# A nanobody against a DUF4391 domain-containing protein

Let us begin with a leucine, sitting on a loop of our target, a DUF4391 domain-containing protein from Actinomycetota. The starting nanobody gathered two of its binding loops, CDR2 and CDR3, around that one side chain.

Here is the target: MTDLLYRWPTAAEFARRIPKDKFYGRGRDRAAVKEKFVAEVDRITWAYKLAEVTVNLPDSDAVPEVQVFEVVAKEDDISDQVLRAMDTAVLSPIIFEVMRDHGDRREVRMVAAHKKLGSGAPTLSGYFSTGWMPSEAERSPLPAAVSLEALYEALLEPLTRVTVRAEDSVAEVSDRLNQVGKLEREVAALERKIRTEKQFNRKVELRRNLKIKQQELESQR

And here is the starting binder: EVQLLESGGGEVQPGGSLRLSCAASGFTFSSSFMSWYRQAPGKQREWVSTILTNGRTVYAESVKGRFTISRDNAKNTLYLQMSSLRAEDTAVYYCAKLLGALIPIGDSDFVYWGQGTLVTVKP

Structure prediction before any mutation:
């Protein structure tokens, strides 16, 4: 697990509060989404806007901006459903910093889904996160990049643990993340089967299959 | 101050076409995400389409394949080409400037609105 926070550039500060109701949607899920936002979210701030004019990197079709949202939890955490509602409402990639108060200290975790834009709603991976860190933890400089697209992929690489090649597009990274997610589900399913299997010979076969899948998963990382 | 002036609305038969325009001023047009929204009688304003600063276009499912958003940065003008119009497309159409990539659910804090132009598709 990689614990990491970035030192976002002062030139990219935006610091605009967003009311929760901007993210509830209009479909049959609106009431359920509203209930979770009300229960979980104290405050949402659009903290940074990484754009050509703020970081002097060319944008692209795939990554017109990268936005950093600060989300303050009312209690212990923010669910992936809440994060997904925000991601769905925003046409650019988002990196979230989720904050909570734990006793006398504020903790933060960085969390994102890999986002691929299309002609409709964006395609999102599952969510990747750091652990919780003190809010005053040392922050790393941004990775070097020649474009916003390259910066976006470099920012997420430590979270996803999928190696990003210099020539990879957002679409290629999205495809690799989908394959990794599929393999991870298959590994988890084999692990569950092994825990409940009583016959020794079948358990040995399942462990062999698990090893093969684990090796396949590692080859994608 | 942000000003958005829509034009091109009118009456049209089903299956017909219209082209809407929006003249923009008071901001750096080429650096802004621009959108069309619409509001049918008795309904909430709904998102139709957005064009990003890099020219990428995004559409609501209900209009995908029938509507085309475009922009002319030299003229500070946003367009919506509507084709294969249906009765359910009848609405006031609004030009909108977005503060960023947020797909708005219609609040003035993150969206600047024009006055709208009426499109009526006769049954």
């Amino acid at each position: 697990m990689t614990d990491l926070l970035y030192r976002w550039p002062t030139a990219a500060e935006f610091a605009r509060r967003i009311p929760k109701d901007k993210f509830y949607g209009r479909g049959r899920d609106r009431a359920a989404v509203k209930e979770k936002f009300v229960a979980e979210v104290d405050r949402i701030t659009w903290a940074y806007k990484l754009a050509e004019v703020t970081v002097n990197l060319p944008d692209s079709d795939a990554v017109p901006e990268v936005q950093v949202f600060e989300v303050v939890a009312k209690e212990d955490d923010i669910s992936d459903q809440v994060l997904r509602a925000m991601d769905t409402a925003v046409l650019s990639p988002i990196i979230f910093e989720v904050m909570r108060d734990h006793g006398d200290r504020r903790e933060v975790r960085m969390v994102a889904a890999h986002k691929k834009l299309g002609s409709g709603a964006p395609t999102l991976s599952g969510y990747f996160s750091t652990g919780w860190m003190p809010s005053e933890a040392e922050r790393s400089p941004l990775p070097a990049a020649v474009s916003l697209e390259a910066l976006y992929e470099a920012l997420l690489e430590p979270l996803t643990r999928v190696t990003v090649r210099a020539e990879d597009s957002v679409a290629e990274v999205s495809d690799r993340l989908n394959q990794v997610g599929k393999l991870e589900r298959e590994v988890a399913a084999l692990e569950r089967k092994i825990r409940t299997e009583k016959q020794f010979n079948r358990k040995v076969e399942l462990r062999r299959n698990l090893k093969i899948k684990q090796q396949e998963l590692e080859s994608q990382r | 101050e942000v000003q958005l002036l829509e034009s091109g609305g009118g009456e049209v038969q089903p299956g017909g076409s219209l082209r809407l325009s929006c003249a923009a001023s008071g901001f750096t047009f080429s650096s802004s995400f621009m959108s069309w929204y619409r509001q049918a009688p008795g309904k909430q304003r709904e998102w139709v389409s957005t064009i990003l600063t890099n020219g990428r276009t995004v559409y609501a499912e209900s209009v995908k394949g029938r509507f085309t958003i475009s922009r002319d940065n030299a003229k500070n003008t946003l367009y919506l080409q509507m084709s294969s119009l249906r009765a359910e497309d009848t609405a006031v159409y609004y030009c909108a400037k977005l503060l960023g990539a947020l797909i708005p659910i219609g609040d003035s804090d993150f969206v600047y609105w024009g006055q709208g132009t009426l499109v009526t598709v006769k049954p």

Every structure here was modelled, and every effect on binding is an estimate that no experiment has tested. Numbering runs sequentially along each chain, with no antibody scheme.

Our leucine was the target's Leu91. The binder's CDR1 and CDR2 met the target's acidic loop from Asp59 to Glu65, while CDR3 reached across to the target's Trp46 and Lys22. All mutations were made in the binder, each time on the best design so far.

Mutant 1. The binder with Asn54Lys/Gly106Pro was predicted to bind more avidly than the starting design. In CDR2, Asn54 had hydrogen-bonded to the backbone of target Ser60, whereas lysine formed a salt bridge with target Asp59. Position 106, in CDR3, made no steady contact either way. A positive charge plausibly suited the acidic loop, though proline may also have stiffened CDR3. Both were carried forward.

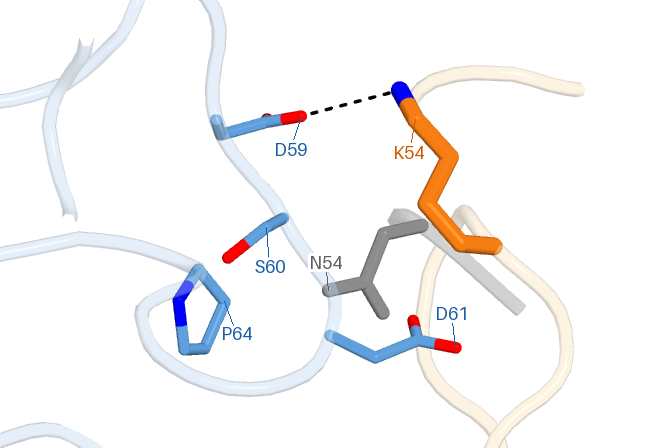
Asn54Lys beside target Asp59 and Ser60, with the old side chain gray, the new one orange and target residues blue. The close-ups each come from a single predicted structure, whose polar contacts are dashed; the description keeps to bonds found in a majority of the models.

Mutant 2. Where Thr53Arg/Asp107Gln was made, predicted affinity was roughly preserved. Arginine in CDR2 formed salt bridges with target Asp59 and Glu65, where threonine had only grazed Asp59. Glutamine in CDR3 rested against target Pro19 and Lys22, but removed a negative charge near that lysine. Perhaps gain and loss cancelled. Neither mutation was kept.

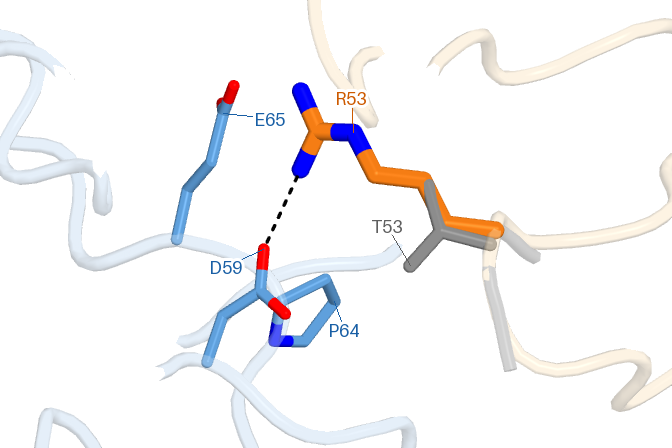
Thr53Arg with target Asp59, Pro64 and Glu65.

Mutant 3. The short version for Leu52Ser/Leu102Tyr: much worse binding was predicted. The binder's Leu52 had lain against target Pro64, and its Leu102 against target Trp46 and Val90. The mutant could not be placed reliably, so we can only suspect that a small polar serine, a bulky tyrosine or both spoiled this hydrophobic packing.

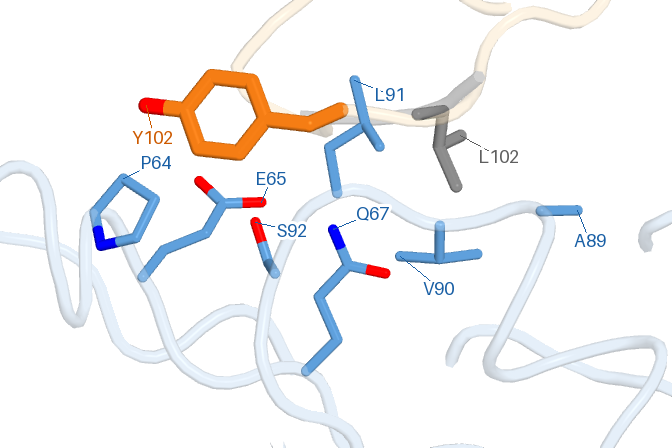
Leu102Tyr with target Gln67, Val90 and Leu91.

Mutant 4. For the Ile103Gly variant, the interface was predicted to bind better. Isoleucine in CDR3 had touched target Leu91 and made backbone hydrogen bonds with Ala89 and Val90, while glycine hardly reached the target. But the binder's Ala101 traded its packing on target Leu91 for Pro64 and Glu65, and gained a hydrogen bond to Ser92. Glycine's flexibility may have let the loop settle differently. It was carried forward.

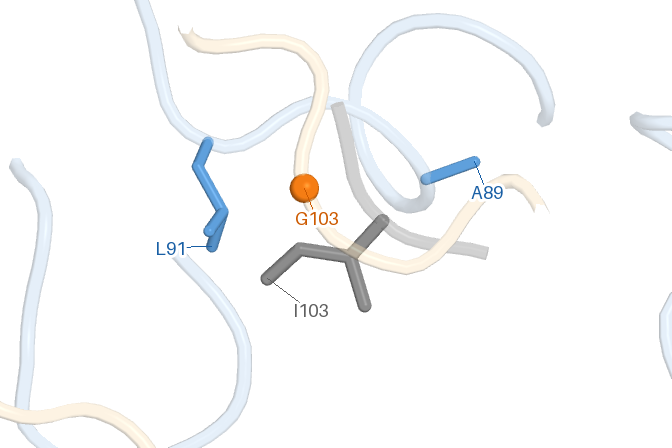
Ile103Gly beside target Ala89 and Leu91.

Mutant 5. The binder with Leu99Trp/Phe110Tyr was expected to bind far less avidly than the best design so far. In CDR3, Leu99 had contacted target Phe14 and Lys49, and Phe110 had covered target Arg16, Ile18 and Trp46. Tryptophan merely brushed Trp46, and tyrosine held no lasting contact. This largely hydrophobic patch may have lacked room for one or both.

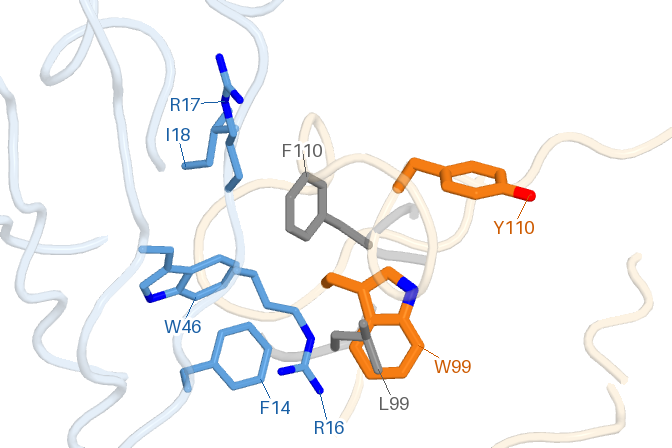
Leu99Trp/Phe110Tyr with target Phe14, Ile18 and Trp46.

Mutant 6. Where Ala101Phe/Asp107Tyr was made, computed affinity slipped. Ala101 had nestled against target Pro64 and Glu65, but phenylalanine only skimmed Gln67 and Val90. Tyrosine still leaned on target Lys22, without aspartate's salt bridge. Either crowding or the lost charge could explain it.

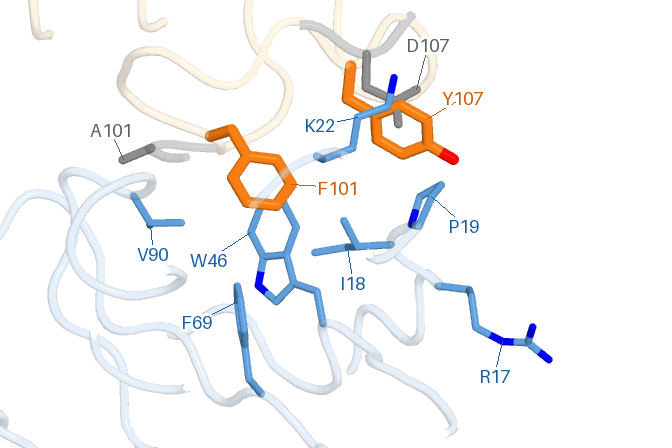
Ala101Phe/Asp107Tyr with target Pro19, Lys22 and Val90.

Mutant 7. In short, for Phe33Asn/Lys54Asn: far weaker binding was predicted. This removed the CDR1 ring that lay on target Pro64 and Glu65, along with the CDR2 salt bridge to target Asp59. No trustworthy arrangement of the complex emerged, and we cannot divide the cost between the two.

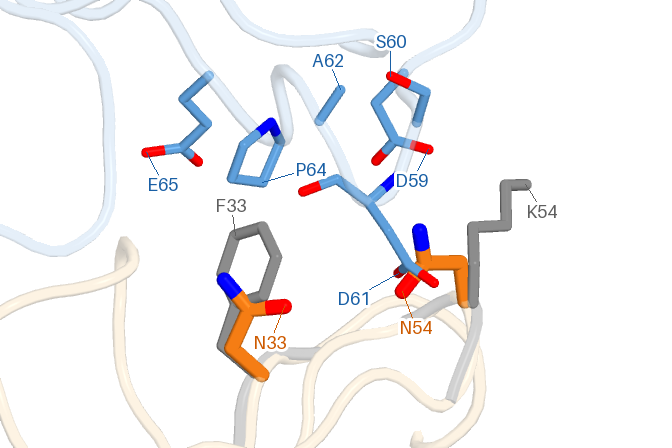
Phe33Asn/Lys54Asn laid onto the earlier design's pose, near target Asp59, Pro64 and Glu65.

Mutant 8. For the Ala101Asn/Gly103Ile variant, the modelled interface bound far worse. Asparagine hydrogen-bonded to target Gln67 and Ser92, and the restored isoleucine met target Leu91 again. Yet alanine's fit against target Pro64 and Glu65 was gone. The new contacts apparently could not replace what two small residues had allowed.

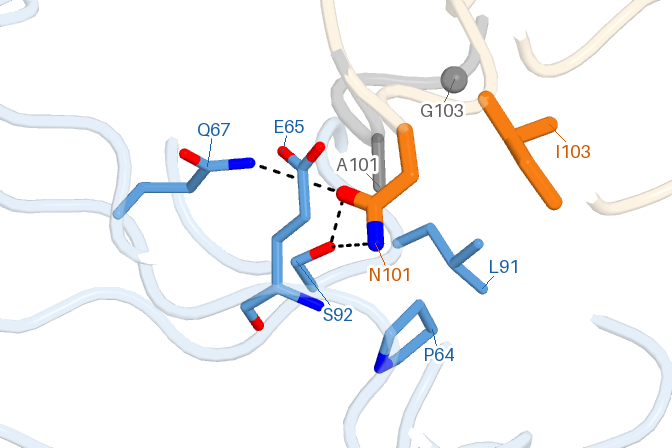
Ala101Asn/Gly103Ile with target Gln67, Leu91 and Ser92.

Mutant 9. The binder with Arg56Leu/Gly103Asp was predicted to bind less avidly than the best design so far. Leucine in CDR2 stayed against target Asp61 and Leu117, but lost arginine's hydrogen bonds to the target backbone. Aspartate made a backbone hydrogen bond with target Ala89, while the binder's Ala101 lost the contacts it had gained in mutant 4. That again suggested that glycine helped seat the loop.

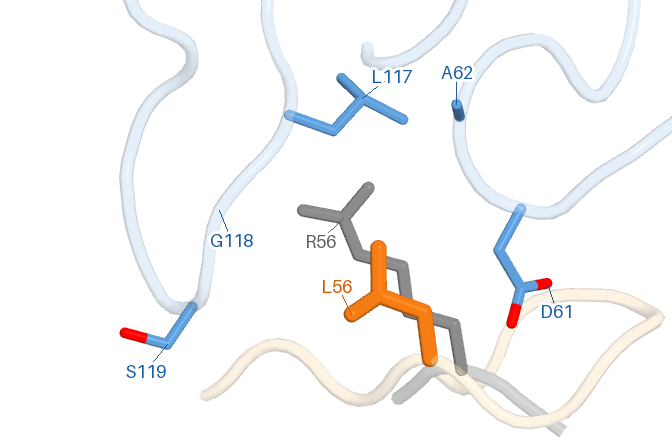
Arg56Leu beside target Asp61, Leu117 and Gly118.

Mutant 10. Where Arg56Leu/Val58Gly was made, predicted affinity fell sharply. Leucine retained only target Asp61 as a partner. Glycine gave up valine's contact with target Leu91, and the binder's Thr50 lost that contact too. Uncovering our leucine probably contributed.

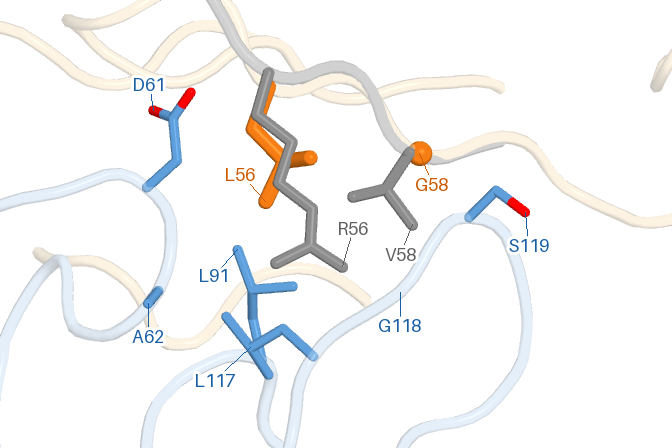
Arg56Leu/Val58Gly with target Asp61, Leu91 and Leu117.

Mutant 11. The short version for Leu102Pro: far worse binding was expected, this time from a single mutation. The CDR3 leucine had reached target Trp46, Gln67, Phe69 and Val90. Proline kept a backbone hydrogen bond with target Leu91 and sat against it, but its compact ring seemed unable to fill the hydrophobic space left behind.

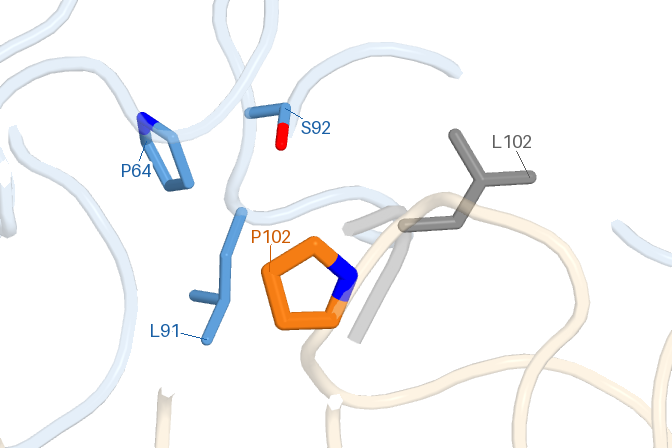
Leu102Pro, with the old binder laid onto the new pose, near target Pro64, Leu91 and Ser92.

Mutant 12. For the Leu99Gly/Gly100Ala variant, the interface was computed to bind much worse. Leu99 had rested on target Phe14, and Gly100 had lightly touched target Trp46, Lys49 and Glu65. With no dependable model of the mutant complex, lost packing and a distorted CDR3 both remained guesses.

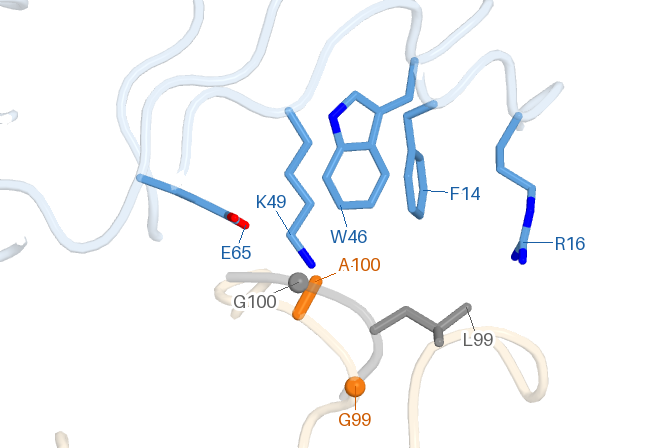
Leu99Gly/Gly100Ala with target Phe14, Trp46 and Lys49.

Mutant 13. The binder with Phe33Leu/Val58Asn was expected to bind much less avidly than the best design so far. Leucine lost target Pro64 and scarcely reached Glu65. Asparagine gained a hydrogen bond to the backbone of target Gly118, but put a polar amide against Leu91. Both positions may have needed better hydrophobic contact.

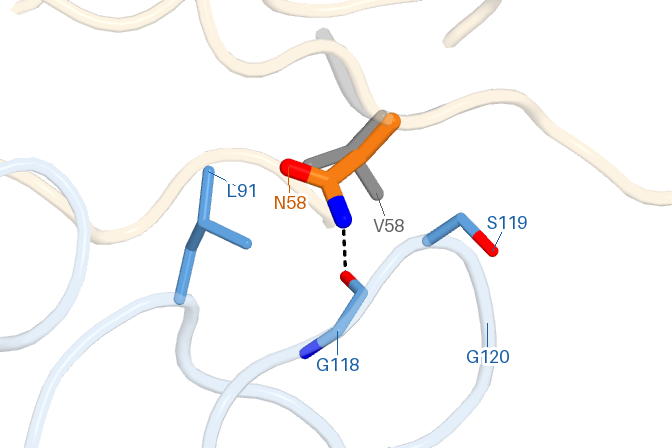
Val58Asn beside target Leu91 and Gly118.

Mutant 14. Where Arg56Lys/Val58Ile was made, predicted affinity climbed. Lysine stayed against target Asp61 and Leu117 and preserved the positive charge, though arginine's side-chain hydrogen bonds disappeared. Isoleucine held target Leu91 and also reached Gly120, so its extra carbon may have improved the fit. Neither mutation was tried alone, and both were carried forward.

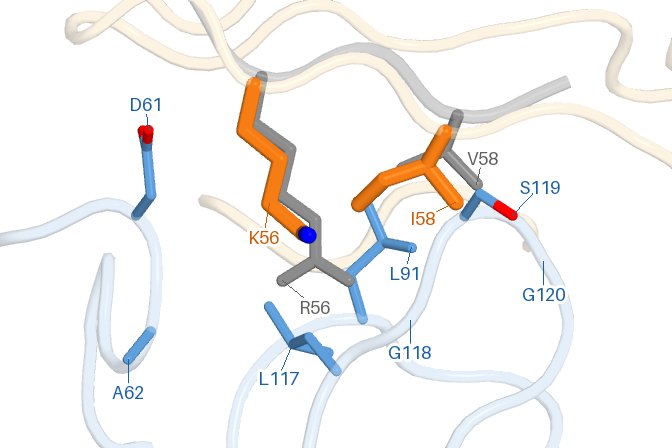
Arg56Lys/Val58Ile with target Asp61, Leu91, Leu117 and Gly120.

Mutant 15. In brief, for Gly100Tyr: much weaker binding was predicted. Tyrosine pressed onto target Phe14 and Trp46, where glycine had made little contact. However, the binder's Phe33, Leu52 and Leu99 lost their packing on target Glu65, Pro64 and Phe14, respectively. The ring seemed to win its place by displacing others.

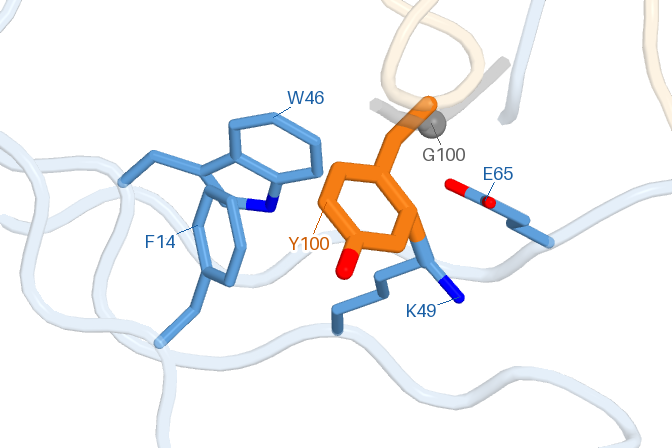
Gly100Tyr with target Phe14, Trp46, Lys49 and Glu65.

Mutant 16. For the Lys54Gly/Leu102Pro variant, the interface was predicted to bind far worse. Gone were the side chains that paired with target Asp59 and lay against target Trp46, Gln67 and Val90, and the binder's placement became uncertain. Proline alone had been costly, so glycine's share was unclear.

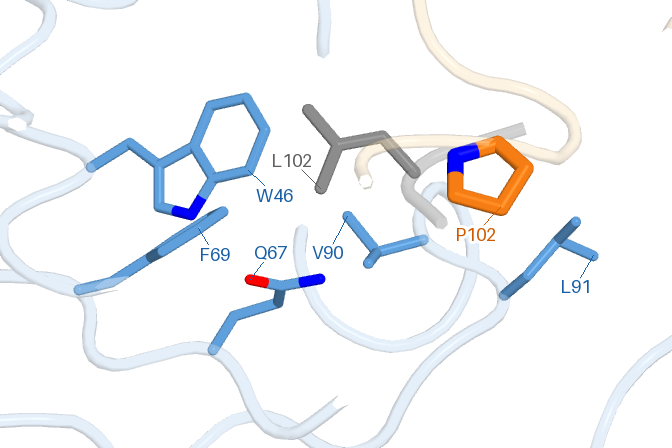
Leu102Pro laid onto the earlier design's pose, near target Trp46, Gln67 and Val90.

Mutant 17. The binder with Phe33Met/Ala101His was computed to bind far less avidly than the best design so far. Methionine left target Pro64 and Glu65 for Leu91. Histidine retained much of alanine's contact, but the binder's Leu52, Leu99 and Leu102 lost target Pro64, Phe14 and Gln67, respectively. The missing ring or the added bulk may have shifted the loops.

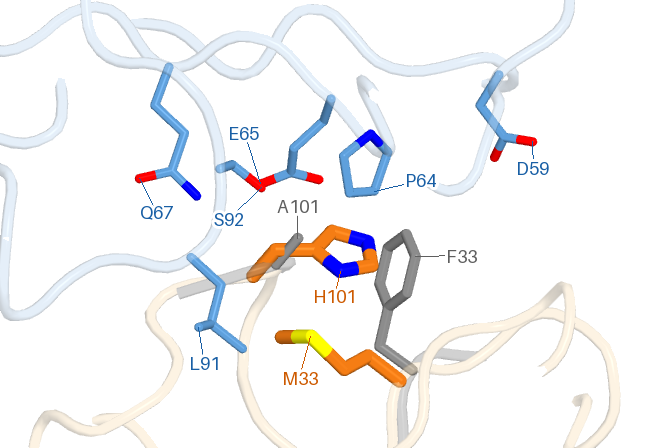
Phe33Met/Ala101His with target Pro64, Glu65, Leu91 and Ser92.

So the best design overall was mutant 14, carrying Asn54Lys/Arg56Lys/Val58Ile/Ile103Gly/Gly106Pro. It was predicted to bind far better than the start, with moderate confidence in its modelled interface.

Here is its sequence: EVQLLESGGGEVQPGGSLRLSCAASGFTFSSSFMSWYRQAPGKQREWVSTILTKGKTIYAESVKGRFTISRDNAKNTLYLQMSSLRAEDTAVYYCAKLLGALGPIPDSDFVYWGQGTLVTVKP

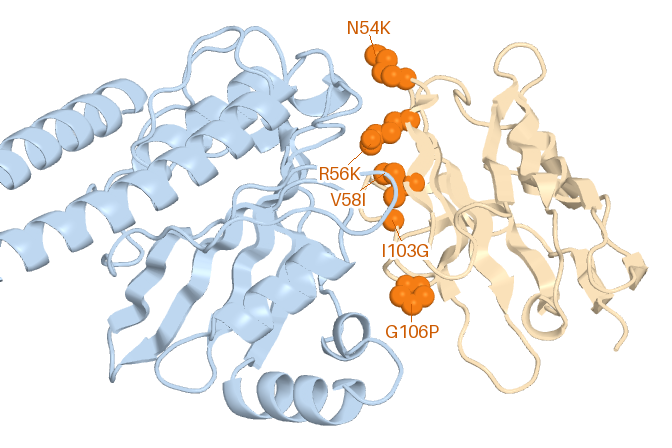
The whole final complex, with the target pale blue, the binder pale orange and side chains that differ from the start as orange spheres.

What, then, did this target want? In the binder's CDR2, the predictions favored lysines at 54 and 56, facing target Asp59 and Asp61, and a branched hydrophobic residue at 58, with isoleucine covering target Leu91 in the best design. They favored keeping the binder's aromatic Phe33 and aliphatic Leu52 against target Pro64, although those positions changed only alongside others.

In CDR3, they favored Leu102 against target Trp46 and Val90, with small residues around it: Gly100, Ala101 and Gly103. Single mutations made the case clearest at 100, 102 and 103. The best design also kept Leu99 on target Phe14, Phe110 on target Ile18 and Trp46, and Asp107 paired with target Lys22.

The predictions argued against bulk at binder positions 100 and 101, proline at 102, and stripping hydrophobic cover from target Pro64 or Leu91. Above all, they favored side chains that let their neighbors stay seated, since a new contact often came at the price of several old ones.